Biochemist: The site on our target, the alkaline proteinase inhibitor/outer membrane lipoprotein Omp19 domain-containing protein, mixes greasy side chains with charged ones and exposed backbone. How can a nanobody cover the first without stranding polar groups away from water?

The target sequence, possibly a single domain, is MIHNGCTYRTIAWLLVTFMMFFGDLAMASSLKLADPSQLAGKWQATLIANGGSPESQASTVCTLVLHANQTLGEGAECLSAWLGEQTTGWFTEPDGLAITGPEGSKVLFFSQHRDGFYQSTLKSGLIITLQR

The starting nanobody is QVQLVESGGGLVQAGGSLRLSCVVSGSVSSLNNVGWYRQAPGKQRELVAAIIGSTIPVYVDSVKGRFTISKDNAKKTVYLQMNSLKPEDTADYFCNLLQARRDAEDVWGQGTQVTVSS

Structure prediction before any mutation:
């Protein structure tokens, strides 16, 4: 580093990016958004209260339908009740999916933890999972 | 604009009962998603009980069968009936509106202290 911390941080970021870029030369990979048609269908939505241990969890379930046209079907009212906001749609994001309200704004984001399993932790501390 | 006022706490012997009340005032039309939290000294605030979607009660295991959450929408009041109290239930108790969005502003009342003596 010749100068102050801004220059050092820029060089450090470039080196990290440089290593990742060279590492990716053998693999033409990047995050891929799931096609809505791949996630469309029926999901089991589970609302979980976390009491601090597996034995202290409480849960309730709804069936949630994601339509390929990115609208919500069955279970939209159930999810809306759990969130306290209207939910009408959804879309894919890297490593997850988002639920939207009537104006298209994001209401909730689910992180993908594994194939067919998504999870969101609400500000309240409750957990919602989507599984199929 | 939302205010939360908890009351009903106090000192009680183990095995006893208390009923907590929480009056919600300000720009609130209904109590669709509400909860009770507690915070013991040196610990993080934790959810104890909630009503989700206006009708579905949810309880953490440590209070199931002993605590009952209820509400009165006309009075904008949330209740927590606590029976079979244990010393481990000693904490400050807070009610709140359950918010899903991470960008929602946190609003808390002063809480009401529950002390359970052995």
């Amino acid at each position: 580093m010749i100068h102050n911390g801004c220059t050092y941080r820029t060089i450090a970021w470039l080196l990290v990016t440089f290593m990742m870029f060279f590492g990716d030369l053998a693999m033409a990979s990047s995050l891929k958004l799931a096609d809505p048609s791949q996630l469309a269908g029926k999901w089991q939505a589970t609302l979980i209260a976390n009491g601090g241990s597996p034995e202290s969890q409480a849960s309730t379930v709804c069936t949630l339908v994601l339509h390929a046209n990115q609208t919500l079907g069955e279970g939209a009212e159930c999810l809306s009740a759990w969130l306290g906001e209207q939910t009408t749609g959804w879309f894919t994001e890297p490593d997850g999916l988002a639920i939207t309200g009537p104006e298209g704004s994001k209401v909730l984001f689910f992180s993908q933890h594994r194939d067919g399993f998504y999870q969101s932790t609400l500000k309240s501390g409750l957990i919602i999972t989507l599984q199929r | 604009q939302v205010q939360l006022v908890e009351s009903g706490g106090g000192l009680v012997q183990a095995g006893g009962s208390l009923r907590l009340s929480c009056v919600v005032s300000g720009s609130v039309s209904s109590l669709n998603n509400v909860g009770w939290y507690r915070q013991a000294p040196g610990k993080q605030r934790e959810l104890v009980a909630a009503i989700i979607g206006s009708t579905i009660p949810v309880y953490v295991d440590s209070v199931k069968g002993r605590f009952t959450i209820s509400k009165d929408n006309a009075k904008k009041t949330v209740y927590l009936q606590m029976n079979s109290l244990k010393p481990e239930d000693t904490a400050d108790y807070f009610c709140n509106l359950l918010q899903a969005r991470r960008d929602a502003e946190d609003v808390w009342g002063q809480g009401t202290q529950v002390t359970v003596s052995s």

Structural biologist: Every structure and binding verdict here is a prediction from modelling, with nothing measured. Numbering runs sequentially along each chain, not by an antibody scheme. Each mutant is compared with the parent, the best design so far, and all swaps are in the binder.

Biochemist: Would R102S, in CDR3, strengthen the grip?

Structural biologist: No, predicted binding stays roughly where it was, so we keep the parent. R102 hydrogen-bonds to the backbone of target T121, whereas serine only grazes target K123. Binder D106 also loses its salt bridge to K123, so both links appear dispensable.

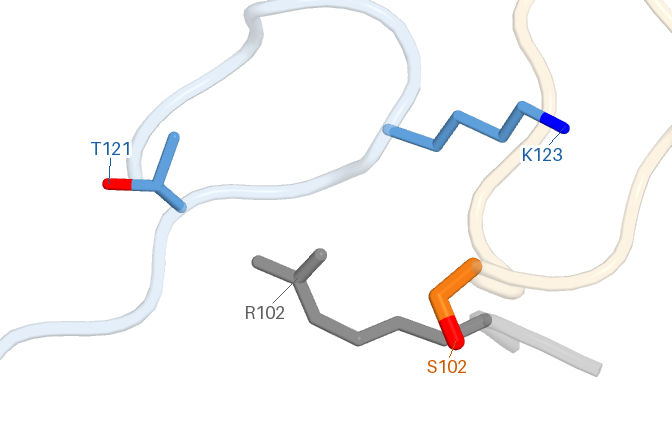
R102S near target T121 and K123, with the old side chain gray, the new one orange and target residues blue. The close-ups each come from a single predicted structure, whose polar contacts are dashed; the text goes by what most predictions agree on, which may be fewer bonds.

Biochemist: Is G53R in CDR2, with Q99R in CDR3, a help, a hindrance or neither?

Structural biologist: A predicted hindrance. In the parent, G53 and Q99 make backbone hydrogen bonds with target A81 and S124, respectively. The mutant cannot be placed reliably. Long, charged side chains may disrupt such close approaches, though either swap could be responsible.

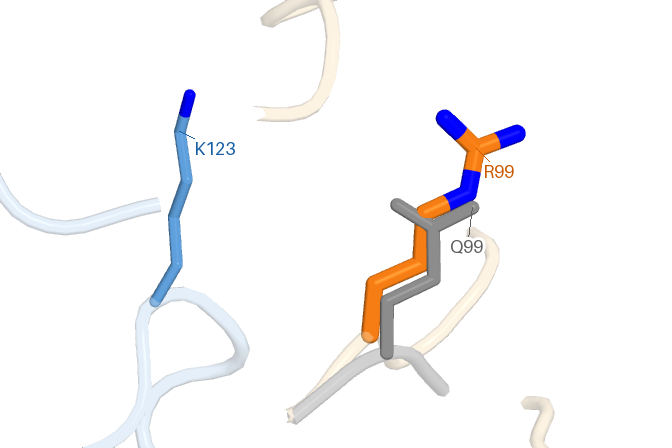
Q99R beside target K123.

Biochemist: How does L98N, in CDR3, change affinity?

Structural biologist: It probably lowers it, as modelled. L98 rests against target S124, and with asparagine no trustworthy binding arrangement emerges. I infer that this position prefers a nonpolar side chain, whether for contact or to support the loop.

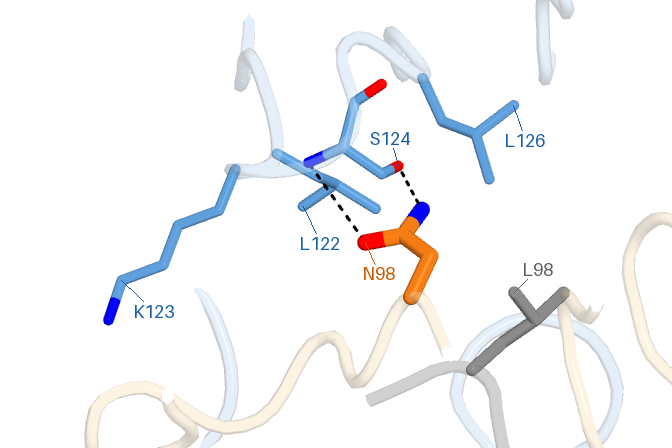
L98N with target L122, K123, S124 and L126.

Biochemist: True or false: R101D with R102Y, both in CDR3, changes binding very little.

Structural biologist: True, in the prediction. R101's salt bridge to target E85 and hydrogen bond to target S105 disappear, and tyrosine trades the T121 bond for a brush with target K123. The binder repositions, also losing its Q99 and D106 links. The contacts don't explain why this costs so little.

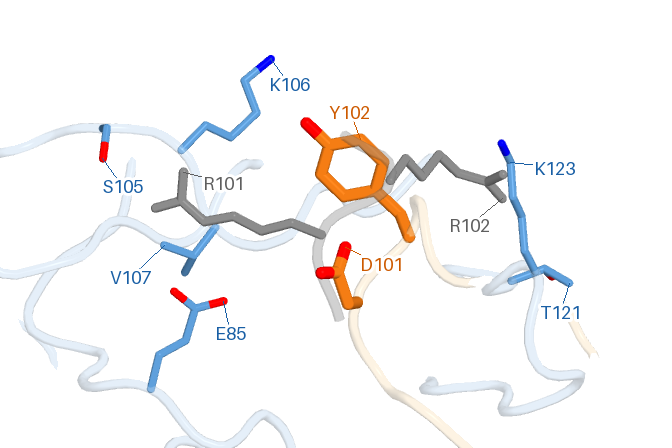
R101D and R102Y with target E85, S105, K106, V107, T121 and K123.

Biochemist: Is binding preserved with R102V and E105P in CDR3?

Structural biologist: Yes, essentially preserved in the model. Valine gives up the bond to target T121, and binder D106 again loses its salt bridge. Proline skims target K123 just as glutamate does, so there seems little to lose there.

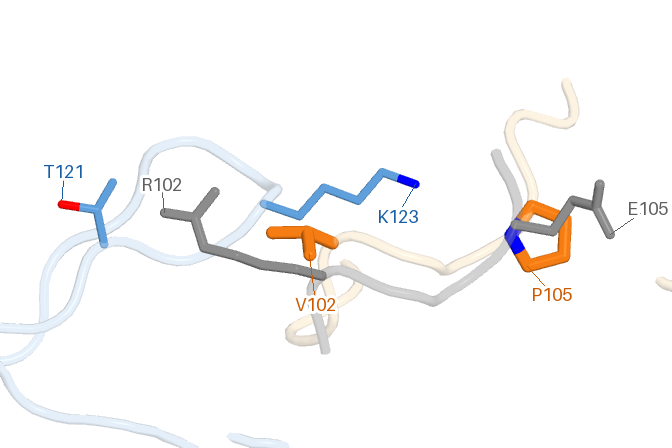
R102V and E105P near target T121 and K123.

Biochemist: Would I56F in CDR2, with Q99F, tighten the hold?

Structural biologist: No, the predicted grip weakens. The parent's I56 lies against target T60 while Q99 bonds to the backbone of target S124. The mutant's placement is uncertain. Rigid rings may be awkward here, but I can't separate the two swaps.

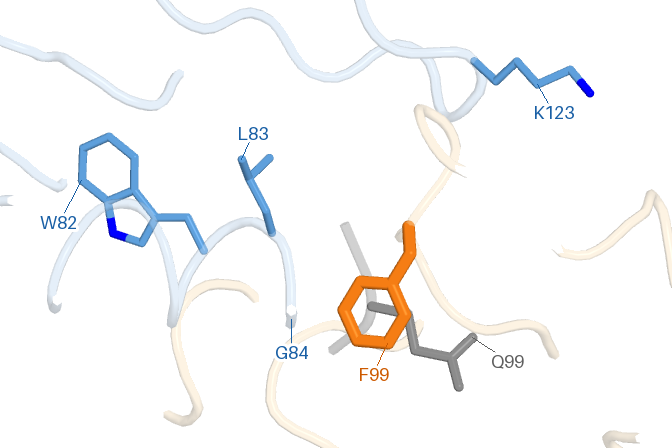
Q99F with target W82, L83, G84 and K123.

Biochemist: What is your verdict on A104L, in CDR3?

Structural biologist: Neither help nor hindrance, computationally. A104's backbone bonds to target K123, while leucine makes no lasting contact. Binder Q99 loses its backbone bond too, but binder Y59 gains one to target S56, perhaps compensating.

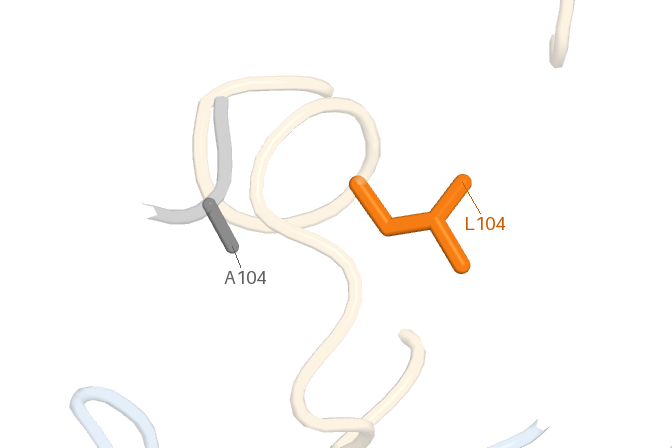
A104L, with the old binder laid onto the new pose and no target residue close enough to draw.

Biochemist: What do A100I and R101H, in CDR3, do to affinity?

Structural biologist: They probably leave predicted affinity unchanged. Alanine touches target L83, and isoleucine also reaches target L122. Histidine hydrogen-bonds to target E85 in place of the salt bridge. The binder resettles and sheds its Q99 and D106 links, so gains and losses may cancel.

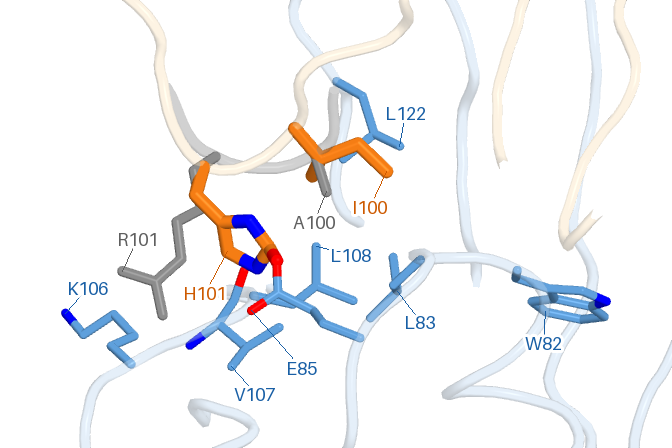
A100I and R101H with target W82, L83, E85, K106, V107, L108 and L122.

Biochemist: True or false: L98E with R101G makes little difference.

Structural biologist: False; predicted binding deteriorates, and no dependable complex emerges. The swaps remove the leucine against target S124 and the arginine paired with target E85. Earlier mutants tolerate losing R101 but not L98, so I suspect the charge at 98, although glycine could also loosen the loop.

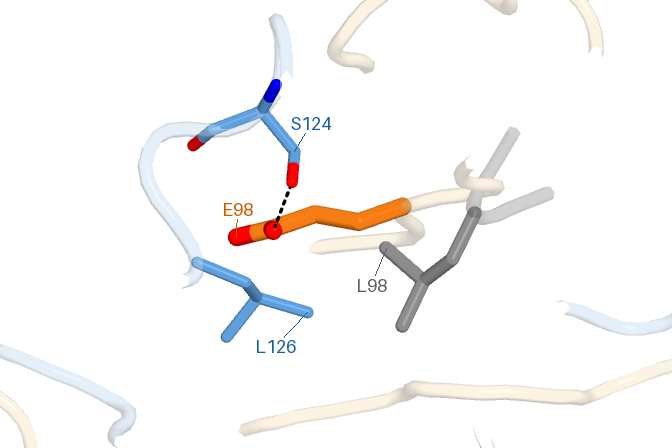
L98E near target S124 and L126.

Biochemist: Does binding survive P57K in CDR2 together with A104V?

Structural biologist: It is preserved and greatly improved in the prediction, making this the new parent. Neither proline nor lysine at 57 holds a persistent contact, and valine keeps alanine's backbone bond to target K123. Binder I52 leaves target L47, and Q99 loses its backbone bond. The contacts don't explain the gain, and neither swap can claim it alone.

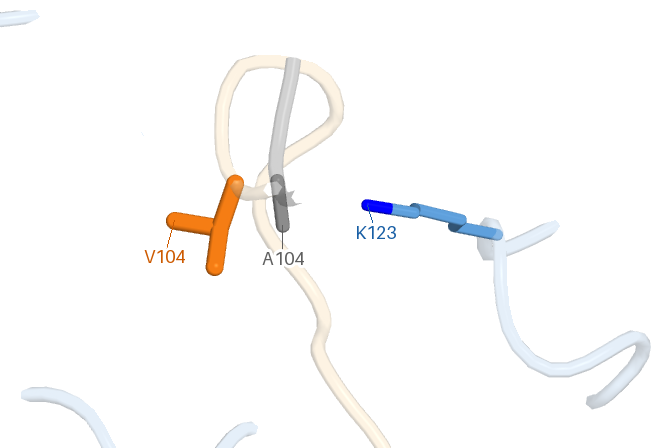
A104V beside target K123.

Biochemist: Would I56S with V104W strengthen binding?

Structural biologist: No, the modelled grip is far weaker. Serine keeps I56's faint touch on target T60 but not on W82, and tryptophan loses the backbone bond to target K123. The binder moves, parting its Y37, L47 and I52 from target S124, L126 and W82, respectively. Tryptophan's bulk may be responsible, or the loss of nonpolar surface at 56.

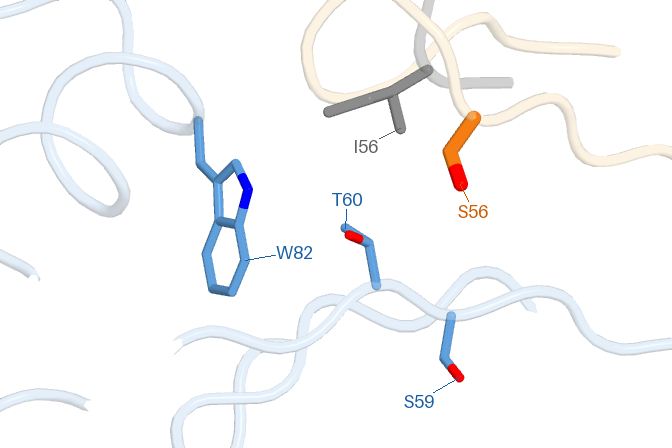
I56S with target S59, T60 and W82.

Biochemist: Does Q99I help, hinder or do neither?

Structural biologist: It helps predicted binding and is carried forward. Glutamine by now only skims target K123 and S124. Isoleucine likewise grazes K123, but binder R102 now settles against that lysine. The branched side chain may steady CDR3, an indirect benefit.

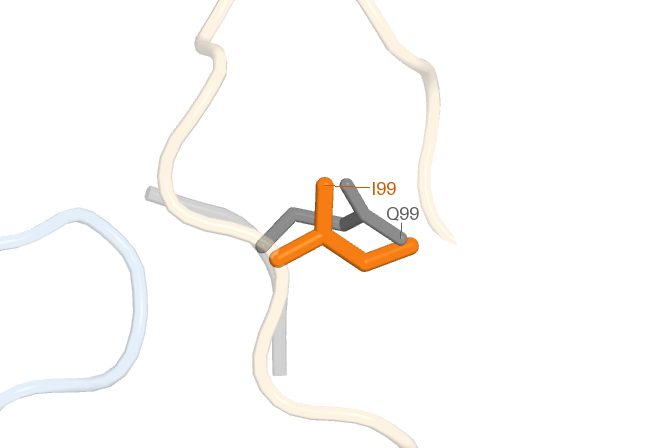
Q99I, with no target residue close enough to draw.

Biochemist: How does A100F affect affinity?

Structural biologist: It probably lowers it sharply, by the model. Phenylalanine extends alanine's contact with target L83 to L122 and L126, and binder R101 regains its salt bridge to target E85. However, R101's backbone bond to target K123 goes, as do R102's contacts with target T121 and K123. The ring may wedge the loop away, so covering more leucines need not pay.

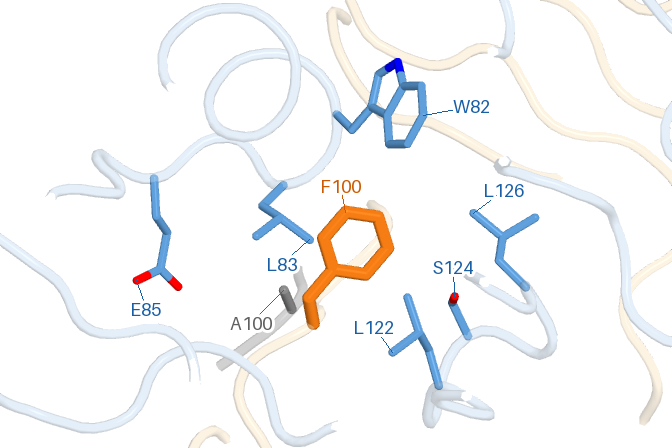
A100F with target W82, L83, E85, L122, S124 and L126.

Biochemist: True or false: I52G in CDR2, with A100S, hardly alters binding.

Structural biologist: False; predicted binding deteriorates badly. The parent's I52 leans on target W82, and A100 on target L83. The mutant has no convincing placement. Both swaps withdraw nonpolar surface from greasy partners, a plausible cause, though their shares are unknown.

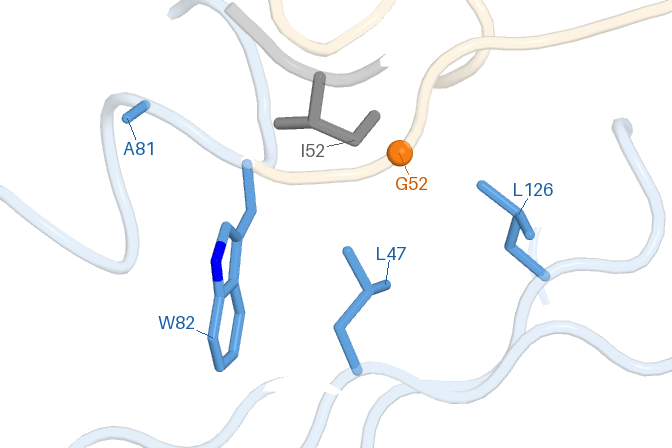
I52G with target L47, A81, W82 and L126.

Biochemist: Is binding preserved with S54G and V58L in CDR2?

Structural biologist: Preserved and improved, as computed, and both swaps enter the parent. Position 54 makes no stable contact either way. Valine touches target I48 and A49, whereas leucine reaches target L47, A58 and L126, and binder I52 regains target L47. Better nonpolar packing may outweigh the contacts lost by binder N33, Y37 and L98, though glycine could contribute.

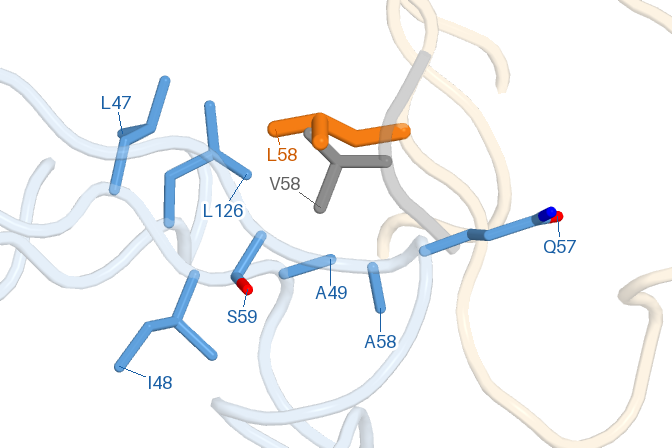
V58L with target L47, I48, A49, Q57, A58, S59 and L126.

Biochemist: Would I52V strengthen the grip?

Structural biologist: Yes, it strengthens predicted binding and is kept. Valine touches the same target L47, W82 and L126 with one carbon fewer. In the framework, Y37 regains its bond to target S124, and V60 and D61 engage target G51, while binder N33, I99 and R101 lose hydrogen bonds. The trim may let the framework sit closer.

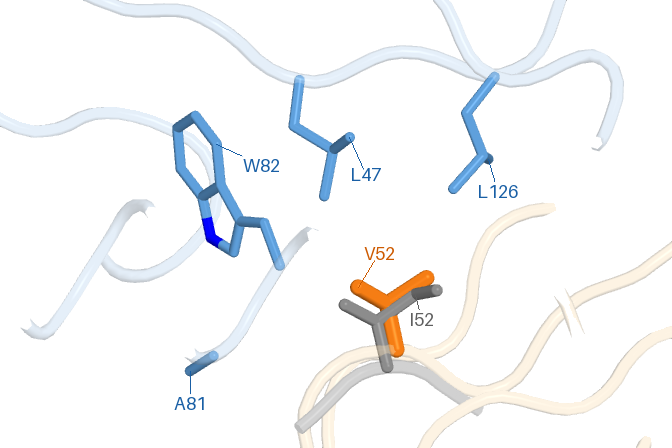
I52V with target L47, A81, W82 and L126.

Biochemist: Your verdict on G53A with R102E?

Structural biologist: A predicted help, giving a new parent. Alanine rests against target A81, which glycine only brushes. Glutamate loses arginine's bond to target T121 and merely skims K123, so I can't claim a salt bridge. Binder I99 and R101 gain contacts with K123, while some with target L122, S124 and L126 lapse. The added methyl is a plausible contributor, but it isn't isolated.

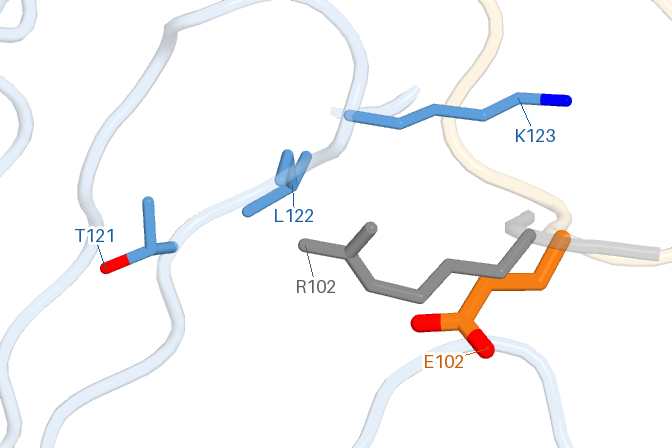
R102E with target T121, L122 and K123.

Biochemist: How does I99L change affinity?

Structural biologist: It probably leaves modelled affinity unchanged, so isoleucine stays. Isoleucine lies against target K123, while leucine only grazes K123 and S124. Either aliphatic shape seems to serve.

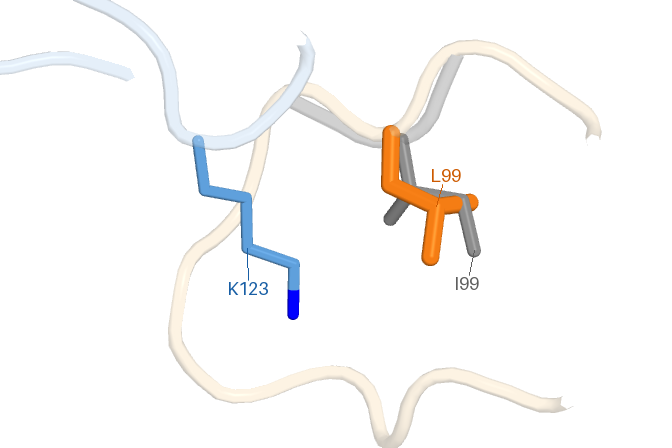
I99L beside target K123.

Biochemist: Which design comes out best overall?

Structural biologist: The one carrying I52V, G53A, S54G, P57K, V58L, Q99I, R102E and A104V. It is predicted to bind far better than the start, with a confidently modelled interface.

Its sequence is QVQLVESGGGLVQAGGSLRLSCVVSGSVSSLNNVGWYRQAPGKQRELVAAIVAGTIKLYVDSVKGRFTISKDNAKKTVYLQMNSLKPEDTADYFCNLLIAREDVEDVWGQGTQVTVSS

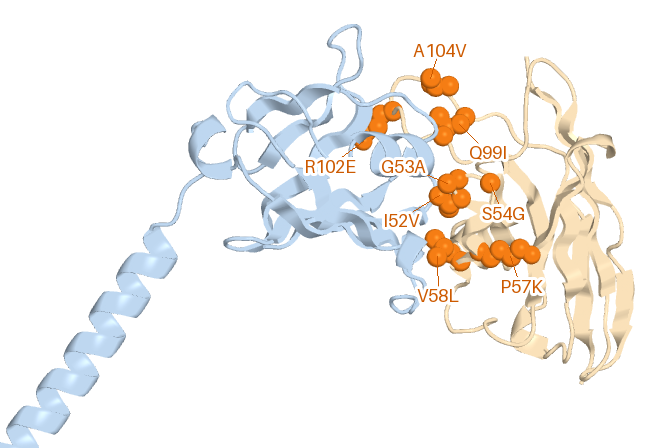
The whole final complex, with the target pale blue, the binder pale orange and side chains that differ from the start as orange spheres.

Biochemist: So what does this target want from a binder?

Structural biologist: The predictions favor modest nonpolar side chains on its greasy patch. In CDR2, V52 meets target L47, W82 and L126, A53 meets target A81, and I56 and L58 also cover target L47. In CDR3, they favor leucine at 98 against target S124, isoleucine or leucine at 99 by target K123, and alanine at 100 against target L83.

The polar links rely largely on backbone. Binder R101 and V104 bond through theirs to target K123, and binder K57 to target Q57. From the framework, Y37 bonds to target S124, D61 to target G51 and S53, and K64 forms a salt bridge with target E55. The side chains at binder 101 and 102 look tolerant of change.

The predictions argue against a polar residue at 98 or phenylalanine at 100. With less certainty, because the swaps come in pairs, they also disfavor glycine at 52, arginine at 53, arginine or phenylalanine at 99, serine or phenylalanine at 56, serine at 100 and tryptophan at 104. Overall, they favor a snug aliphatic fit over extra bulk.